Substitutions in an antibody Fv against a transcobalamin-like C-terminal domain

The starting design is an antibody Fv with both its heavy chain (HC) and light chain (LC) set against a largely acidic patch of strands and loops. The target is a transcobalamin-like C-terminal domain-containing protein from Pirellulaceae, possibly just one domain of it. All structures and outcomes here are computed, and none comes from a binding experiment.

Target sequence: MRQTNTTAGIVLSALLLIGCGTEKVSTTETSQSGATGTVTIEIIPSDGEPLSDSIENVADGATLETVMSQVDVARVTLRGSDTTAFVESIDGLGTTSGQGWTFKVDGEYANQGIGQTQLHPPTTVTWTYGTFE

Starting design: VH: EVQLQESGPSLVKPSQTLSLTCSVTGDSVSRGRWSWIRKFPGNKLEYMGYIWSDGRTYYHPSLKSRISITRDTSKNQYYLQLNSVTTEDTATYYCASRPFEVWGAGTTVTVSS VL: DIVLTQSPATLSVTPGDSVSLSCRASQSVYDSLHWYQQKSHESPRLLIKYIDILQSGIPSRFSGSGSGTDFTLSINSVETEDFGMYFCQQSRSLPSTFGGGTKLEIK

In silico complex, binder last:
């Protein structure tokens, strides 16, 4: 039936079959062998010290929104959720006319917001504060 | 757990080059920011500069003409070189990592003839 | 460079007193203000990052407050192990800078 790709806190399930000599009955999830790994978050302000945080045990396919909520090296303020999620500010610095935070995943701009960007550890996400355009 | 340890001479003559090593365990010098900070007699702290994960450096403007920060990722070490020292460079030198949460034990360097 | 001015330079107290140490920045450092303790013959120890985030292993009698340019480190009921130097540090603008320190000493 179905296997899960689940993550931190790995859980192993066993199926038990009762009575039938032919086929399996219940389906479970899950071997919990879902891969986890490290997401490195880099934060590069325009006029301040760059910062790095390592978020351990991140499940394959976790969203950047989820990972950013765990960043401890900087004060990250998130707004919205899922399709509307965004980083409002980092260390009190937010979007102003013509400037703001953008991010790259492994050196490439994402084509979706943080709530829709899935990560595949090990990966590096780099936030840069700068001029739009 | 990240640990940093400075090593190098405790005495350097004026006009010579001060060279210090920071040995890092528990993290890689190829990631993040790796800094040097010094504390003068009288408890004044000075941020000297850093090397970033991509190899770019930042140096305090007052030191820019005579400071160099480098690294060797195969040894997991990074280095301070300060040229043309004077007695005013006498200080305790610390290596430190992001965001200054981890400091080395410090090494005291005296510049004296 | 952003100048951080700490006051008082020396604070003499009896264990059990509650104290406040001031750090004033020459311009806004937003949330990027941190506090360190340094005891004799030790390296600096981070107490509080980003104004008010107490670090793991630091006693709850330490707290931070403030915003923008005016910041306070508070110690509720000073203990004998608390005597030493206290520094504030800003990481908003390069070069990162430190305050001149407050020496907390026994009266």
């Amino acid at each position: 039936m179905r296997q899960t790709n689940t993550t931190a806190g790995i859980v192993l399930s066993a199926l038990l079959l009762i009575g039938c000599g032919t086929e399996k009955v219940s389906t479970t999830e899950t071997s919990q062998s879902g891969a986890t790994g490290t997401v490195t978050i880099e934060i590069i302000p325009s006029d301040g010290e760059p910062l790095s945080d390592s978020i351990e045990n991140v499940a394959d396919g976790a969203t950047l929104e989820t990972v950013m909520s765990q960043v401890d090296v900087a004060r990250v303020t998130l707004r919205g959720s899922d399709t509307t999620a965004f980083v409002e500010s980092i260390d009190g610095l937010g979007t102003t006319s013509g400037q703001g935070w953008t991010f790259k995943v492994d050196g490439e701009y994402a084509n979706q917001g943080i709530g829709q960007t899935q990560l595949h550890p090990p990966t590096t996400v780099t936030w840069t504060y700068g001029t739009f355009e | 757990e990240v640990q940093l340890q400075e090593s190098g001479p405790s005495l350097v003559k004026p006009s010579q080059t001060l060279s210090l090593t920071c040995s890092v365990t528990g993290d890689s010098v190829s990631r993040g920011r790796w800094s040097w900070i010094r504390k003068f007699p009288g408890n004044k702290l000075e941020y000297m500069g850093y090397i970033w994960s991509d190899g770019r450096t930042y140096y305090h403007p007052s030191l820019k003409s005579r400071i160099s920060i480098t690294r060797d990722t195969s040894k997991n070490q990074y280095y301070l070189q300060l040229n043309s020292v004077t007695t005013e460079d006498t200080a305790t030198y610390y290596c430190a990592s992001r965001p200054f949460e981890v400091w080395g034990a410090g090494t005291t360097v005296t510049v004296s003839s | 460079d952003i100048v951080l001015t700490q006051s008082p330079a020396t604070l003499s107290v009896t264990p059990g007193d509650s104290v406040s140490l001031s750090c004033r920045a020459s311009q806004s450092v937003y949330d990027s203000l941190h506090w360190y303790q340094q005891k004799s013959h030790e390296s600096p120890r981070l107490l509080i990052k980003y104004i008010d985030i107490l670090q793991s292993g630091i006693p709850s009698r330490f707290s931070g407050s403030g915003s923008g340019t005016d910041f306070t480190l508070s110690i509720n009921s000073v203990e004998t192990e608390d005597f030493g130097m206290y520094f504030c540090q800003q990481s908003r603008s390069l070069p990162s800078t430190f305050g001149g320190g407050t020496k907390l000493e026994i009266k």

Numbering runs sequentially along each chain, with no antibody scheme. Binder residues carry HC or LC, and unlabelled residues are the target's.

HC Arg33 forms a salt bridge with Glu49, HC Tyr50 rests on Pro50, and HC Trp52 covers Glu42 and Pro50 through Ser52. LC Tyr50 lies along Val73 to Arg75, while LC Asp31 and LC Asp52 pair with Arg75. Asp72 has both LC Lys49 and HC Glu101 nearby. Each mutant is built on, and compared with, the best so far, called the working design.

1. HC W52I with LC D31R ranks far worse. The mutant has no reliable pose, so only the old contacts offer clues. Isoleucine removes the broad CDR-H2 ring lying over Pro50 and Leu51, and arginine in CDR-L1 puts a positive charge where aspartate paired with Arg75. Either could be responsible, and neither is kept.

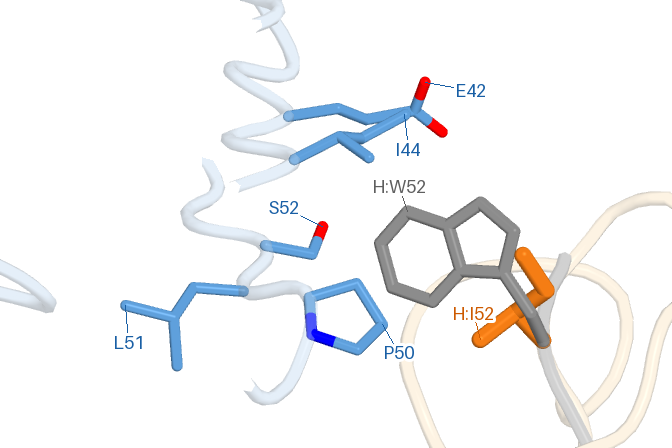
HC W52I laid onto the starting pose near target Glu42, Pro50 and Leu51, with the old side chain gray, the new one orange and target residues blue. The close-ups each come from a single predicted structure, whose polar contacts are dashed; the text goes by what most predictions agree on, which may be fewer bonds.

2. HC R98S, LC S91Y and LC S93K together raise predicted affinity and become the working design. In CDR-L3, LC Ser91 only grazed the target, whereas tyrosine reaches far enough to pack on Glu49 and hydrogen-bond to Asp91. LC Lys93 gives up serine's hydrogen bond to Asp47. HC Ser98 makes light contact where arginine had no steady partner, and LC Asp31 gains bonds to the backbone of Asp91 and Gly92. The tyrosine is a plausible contributor, but its share cannot be separated.

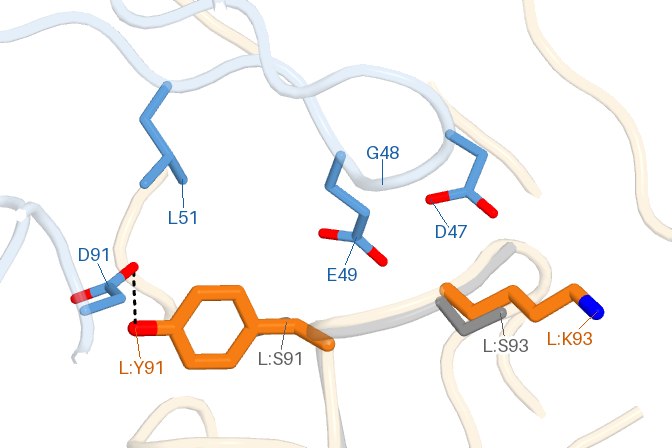
LC S91Y and LC S93K beside target Asp47, Glu49 and Asp91.

3. With HC Y50F, HC S98R and LC D31N, the ranking drops steeply and no dependable pose emerges. The mutant removes a hydroxyl from the ring on Pro50, returns a long side chain to CDR-H3 and neutralizes a partner of Arg75. The cause is unresolved, and the working design stands.

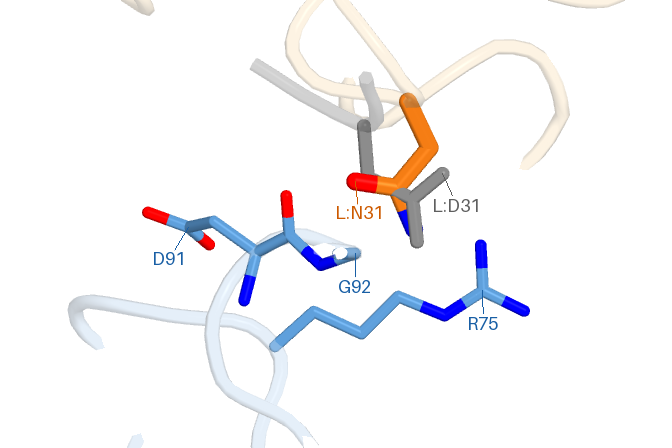
LC D31N with target Arg75, Asp91 and Gly92.

4. HC G32L, HC P99G and HC F100I leave predicted affinity about the same and are not adopted. HC Leu32 packs on Ser52 and Asp53, where glycine hardly touched the target. Meanwhile CDR-H3 loses the packing of HC Pro99 on Val73 and HC Phe100 on Glu49. Gains may offset losses, or these contacts may simply matter little.

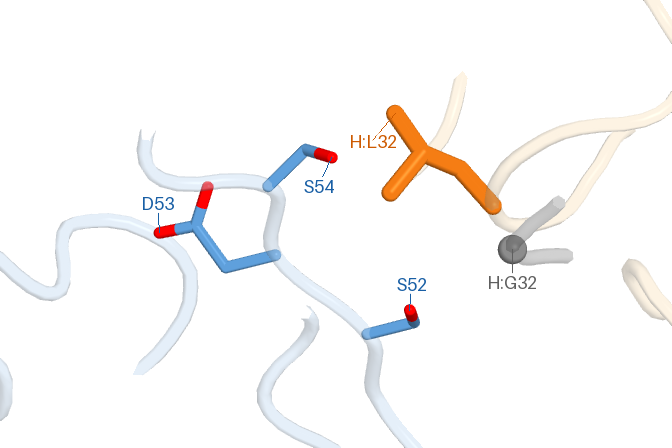
HC G32L next to target Ser52, Asp53 and Ser54.

5. HC F100L, LC D31T and LC Y50S rank about level with the working design, which stays. LC Thr31 loses the Arg75 salt bridge but still bonds to the backbone of Asp91 and Gly92. In CDR-L2, LC Ser50 gives up tyrosine's hydrogen bonds to the Asp72 to Ala74 backbone, keeps its backbone bond to Arg75 and finds Asp91. HC Leu100 has no steady contact. Neither the salt bridge nor these rings appear indispensable.

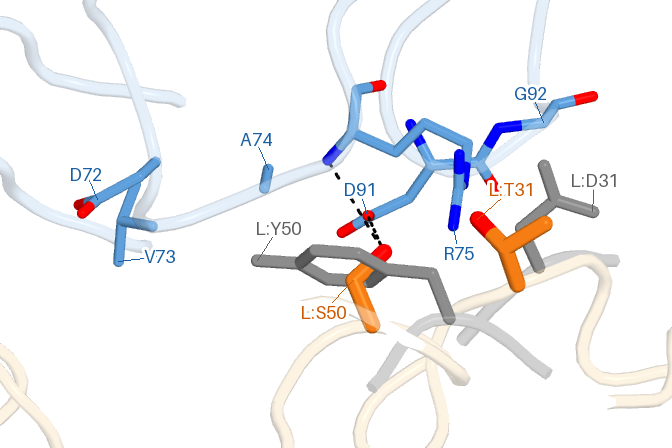
LC Y50S and LC D31T against target Asp72 to Arg75, Asp91 and Gly92.

6. For HC S98G with LC L94R, predicted affinity is much lower, and both are dropped. Glycine loses serine's faint contact with Leu51, Ser52 and Val73. LC Arg94 keeps leucine's contacts along Asp47 to Glu49 and adds a bond to the Ser46 backbone, but forms no salt bridge. LC Tyr30 also comes off Gly92 and Leu93. The contacts do not readily explain so large a fall.

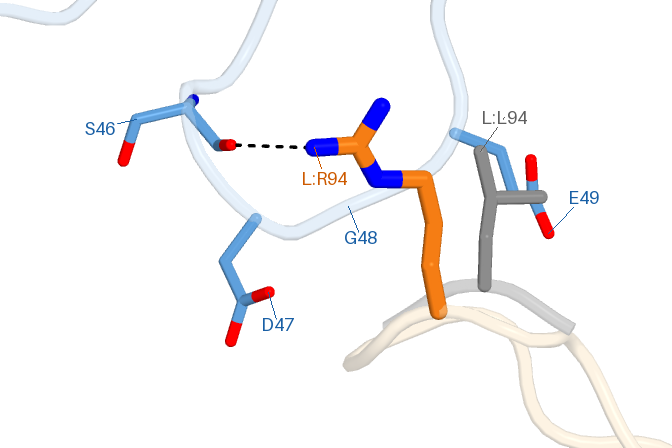
LC L94R along target Ser46 to Glu49.

7. HC R33F plus LC S96Q ranks far worse, with no trustworthy pose, and is discarded. Both original residues engaged Glu49, HC Arg33 from CDR-H1 by a salt bridge and LC Ser96 from CDR-L3 by a hydrogen bond. A rigid ring and a longer amide may crowd that carboxylate or leave it poorly paired.

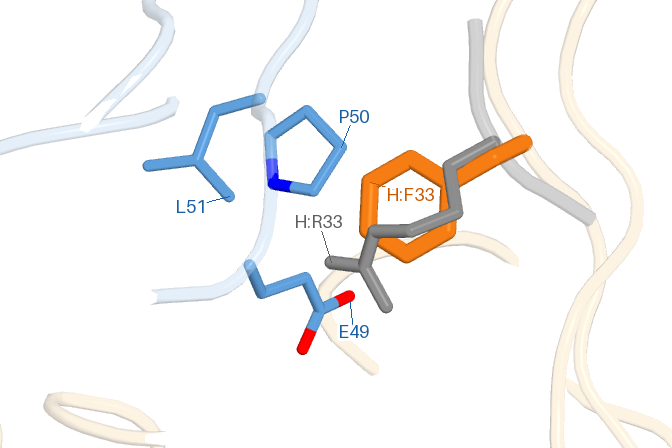
HC R33F near target Glu49, Pro50 and Leu51.

8. LC D31N and LC Y50L make no appreciable difference to the ranking and are not kept. Asparagine still packs on Arg75 and Asp91 without the salt bridge. Leucine retains Ala74 packing and the backbone bond to Arg75. Since LC D31N is tolerated here, it probably does not explain mutant 3 by itself.

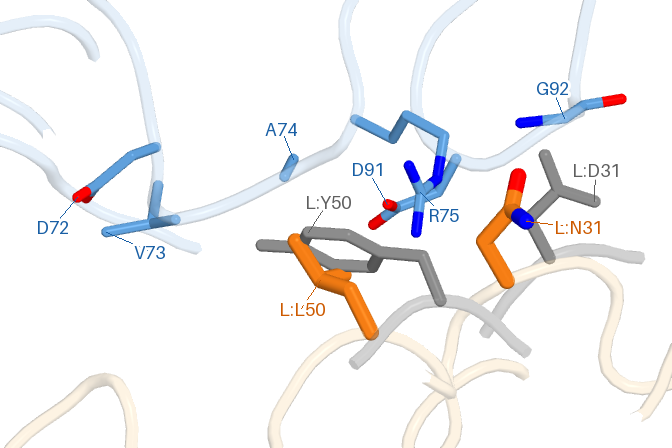
LC Y50L and LC D31N facing target Asp72 to Arg75, Asp91 and Gly92.

9. LC Y50F, LC Y91F and LC L94I lower predicted affinity sharply, so the working design remains. LC Phe50 still packs but cannot hydrogen-bond through its side chain, and LC Phe91 loses the bond to Asp91. LC Ile94 reproduces leucine's contacts, although LC Ser96 lets go of Glu49. Serine and leucine were tolerated at LC 50, which points suspicion toward the CDR-L3 substitutions without proving it.

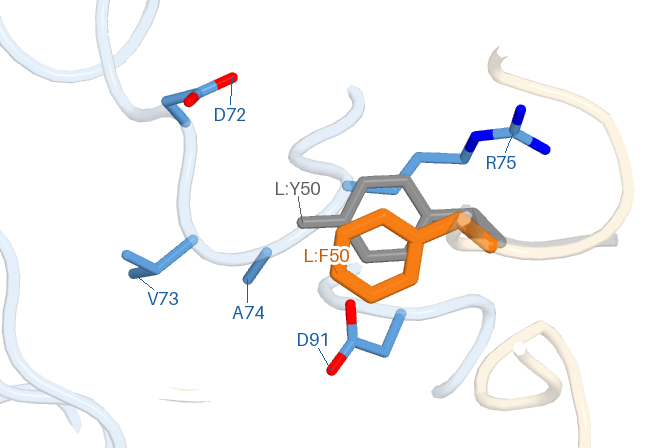
LC Y50F beside target Asp72 to Arg75 and Asp91.

10. HC R31K with HC R33V ranks better and is carried forward. HC Lys31 sits at the edge, just brushing Ser54 and Glu56. Valine gives up arginine's Glu49 salt bridge and its bond to the Pro50 backbone, keeping only packing on Pro50. HC Ser98 now hydrogen-bonds to Glu49, and HC Tyr50 packs against it. A compact residue at HC 33 may let its neighbors close in, which would also fit the poor result with phenylalanine.

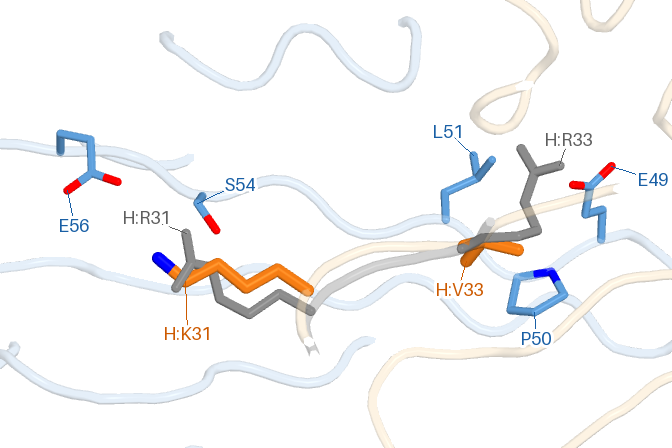
HC R33V and HC R31K with target Glu49 to Leu51, Ser54 and Glu56.

11. Predicted affinity is lower with HC K31H, LC D52W and LC I53W, and none is retained. Histidine loses lysine's marginal contacts. In CDR-L2, LC Trp52 trades the Arg75 salt bridge for packing, LC Trp53 loses isoleucine's contact with Arg75, and the backbone bond from LC Tyr50 disappears. Bulky rings seem a poor substitute for the arrangement around this arginine.

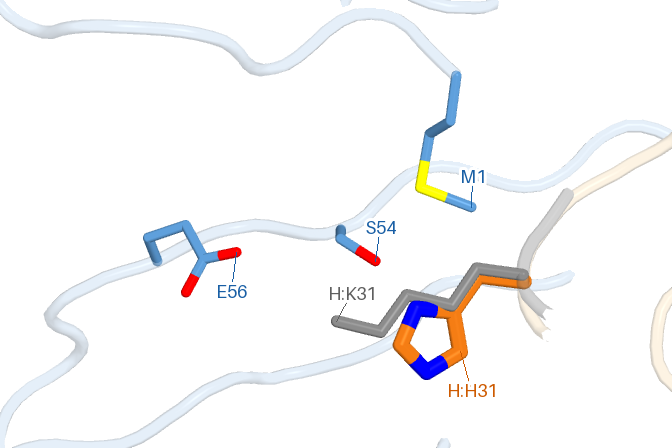
HC K31H near target Met1, Ser54 and Glu56.

12. LC D31E alone leaves the ranking essentially unchanged and is not taken up. Glutamate preserves the Arg75 salt bridge and the backbone bond to Asp91, and also bonds to the Gly92 backbone. The site apparently accommodates the extra methylene without rewarding it.

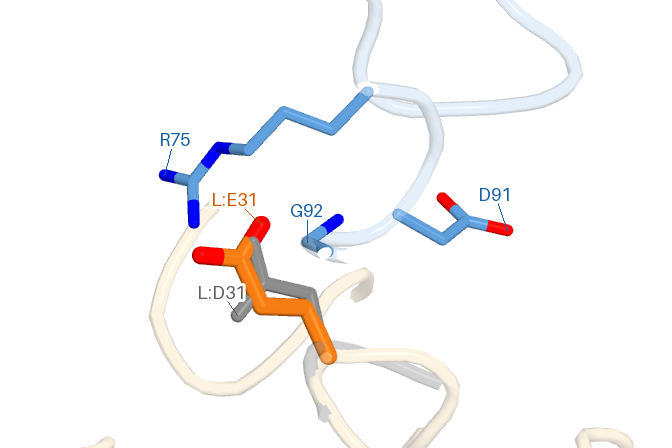
LC D31E with target Arg75, Asp91 and Gly92.

13. LC S32R with LC D52P ranks far below the working design and is set aside. LC Ser32 scarcely reached Asp91, while arginine forms a salt bridge with it and bonds to the Glu49 backbone. Proline, however, loses aspartate's salt bridge to Arg75, and LC Asp31 stops packing there. That loss, a distorted CDR-L2 or the cost of fitting arginine into the interface could outweigh the new contacts.

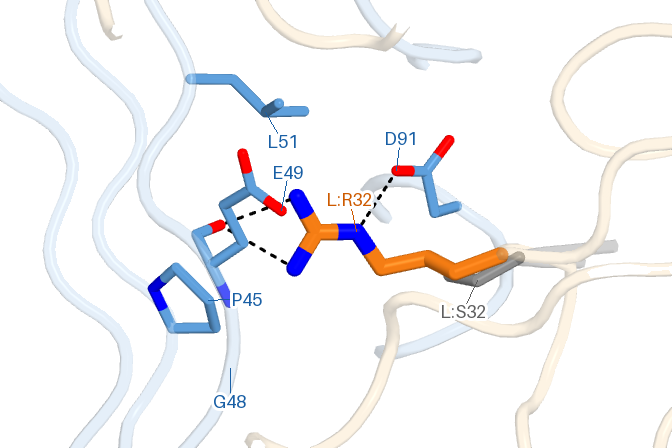
LC S32R among target Gly48, Glu49, Leu51 and Asp91.

14. HC P99R, LC Y91F and LC L94F bring a large fall in predicted affinity and are not kept. No convincing pose is found. Arginine replaces a proline resting on hydrophobic Leu51, LC 91 loses the hydroxyl that reached Asp91, and a ring replaces the leucine against Gly48 and Glu49. As in mutant 9, LC 91 and LC 94 change together, so their effects remain entangled.

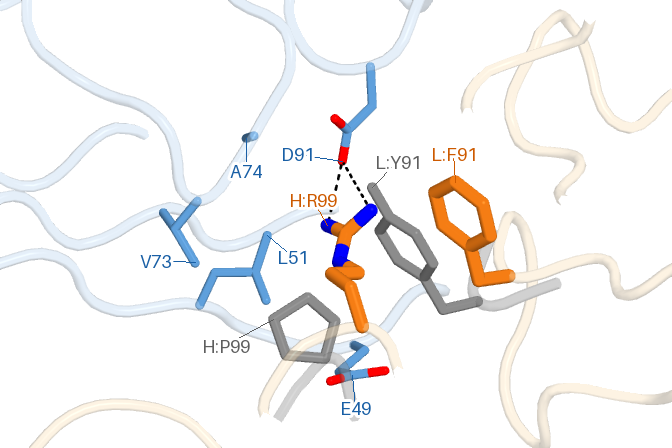
HC P99R and LC Y91F around target Glu49, Leu51, Val73 and Asp91.

15. HC W52Y and HC E101R improve the ranking and join the working design. Tyrosine keeps a ring on Pro50 and hydrogen-bonds to Glu42, where tryptophan only packed. In CDR-H3, arginine turns a like-charge approach to Asp72 into a salt bridge. HC Tyr47, a framework residue, also gains a hydrogen bond to Glu49. Both substitutions suit an acidic surface, though neither is tested alone.

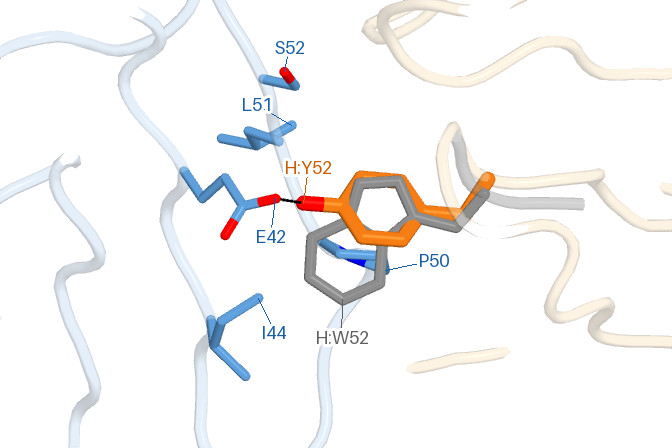
HC W52Y beside target Glu42, Ile44 and Pro50 to Ser52.

16. HC V33T gives higher predicted affinity and is kept. Threonine is close to valine in size and still packs on Glu49, but it also hydrogen-bonds to the Pro50 backbone, as the original arginine did. HC Gly32 gains a backbone bond to Ser52. The gain belongs to this one substitution, probably through its hydroxyl, and comes despite losing the LC Tyr91 bond to Asp91 and the salt bridges of HC Lys31 and LC Lys49.

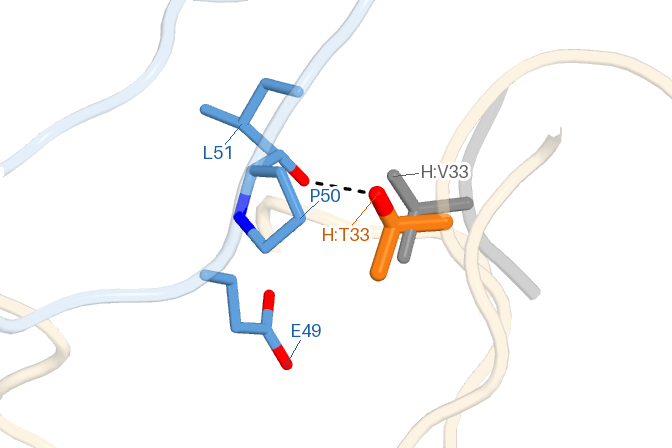
HC V33T against target Glu49, Pro50 and Leu51.

Mutant 16 is the best design overall, ranking far above the start with a confidently modelled interface. It carries HC R31K, R33T, W52Y, R98S and E101R, plus LC S91Y and S93K.

Final design: VH: EVQLQESGPSLVKPSQTLSLTCSVTGDSVSKGTWSWIRKFPGNKLEYMGYIYSDGRTYYHPSLKSRISITRDTSKNQYYLQLNSVTTEDTATYYCASSPFRVWGAGTTVTVSS VL: DIVLTQSPATLSVTPGDSVSLSCRASQSVYDSLHWYQQKSHESPRLLIKYIDILQSGIPSRFSGSGSGTDFTLSINSVETEDFGMYFCQQYRKLPSTFGGGTKLEIK

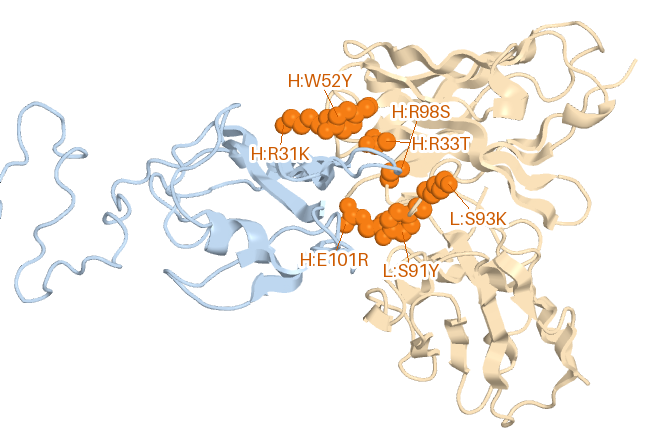
The final complex, with the target pale blue, the binder pale orange and side chains that differ from the start as orange spheres.

Around Glu49 and Pro50, the predictions favor compact residues and hydroxyl groups: threonine at HC 33, serine at HC 98, and tyrosines at HC 47 and HC 50. They also favor a tyrosine at HC 52 reaching Glu42 and a positive residue at HC 101 facing Asp72. Only the threonine is supported by a substitution made alone.

On the light chain, the predictions favor keeping LC Asp52 and LC Ile53 against Arg75, LC Leu94 along the Asp47 to Gly48 turn, and LC Tyr91, even though its hydrogen bond does not persist. LC 31 accepts aspartate, glutamate, threonine or asparagine, LC 50 tolerates serine or leucine, and HC 100 need not be aromatic.

The substitutions to avoid, all judged in combinations, include phenylalanine at HC 33, isoleucine at HC 52, tryptophan or proline at LC 52, and arginine at HC 99, LC 31, LC 32 or LC 94. Acidic as this surface is, the predictions favor a positive charge placed opposite Asp72 over arginines scattered across the interface.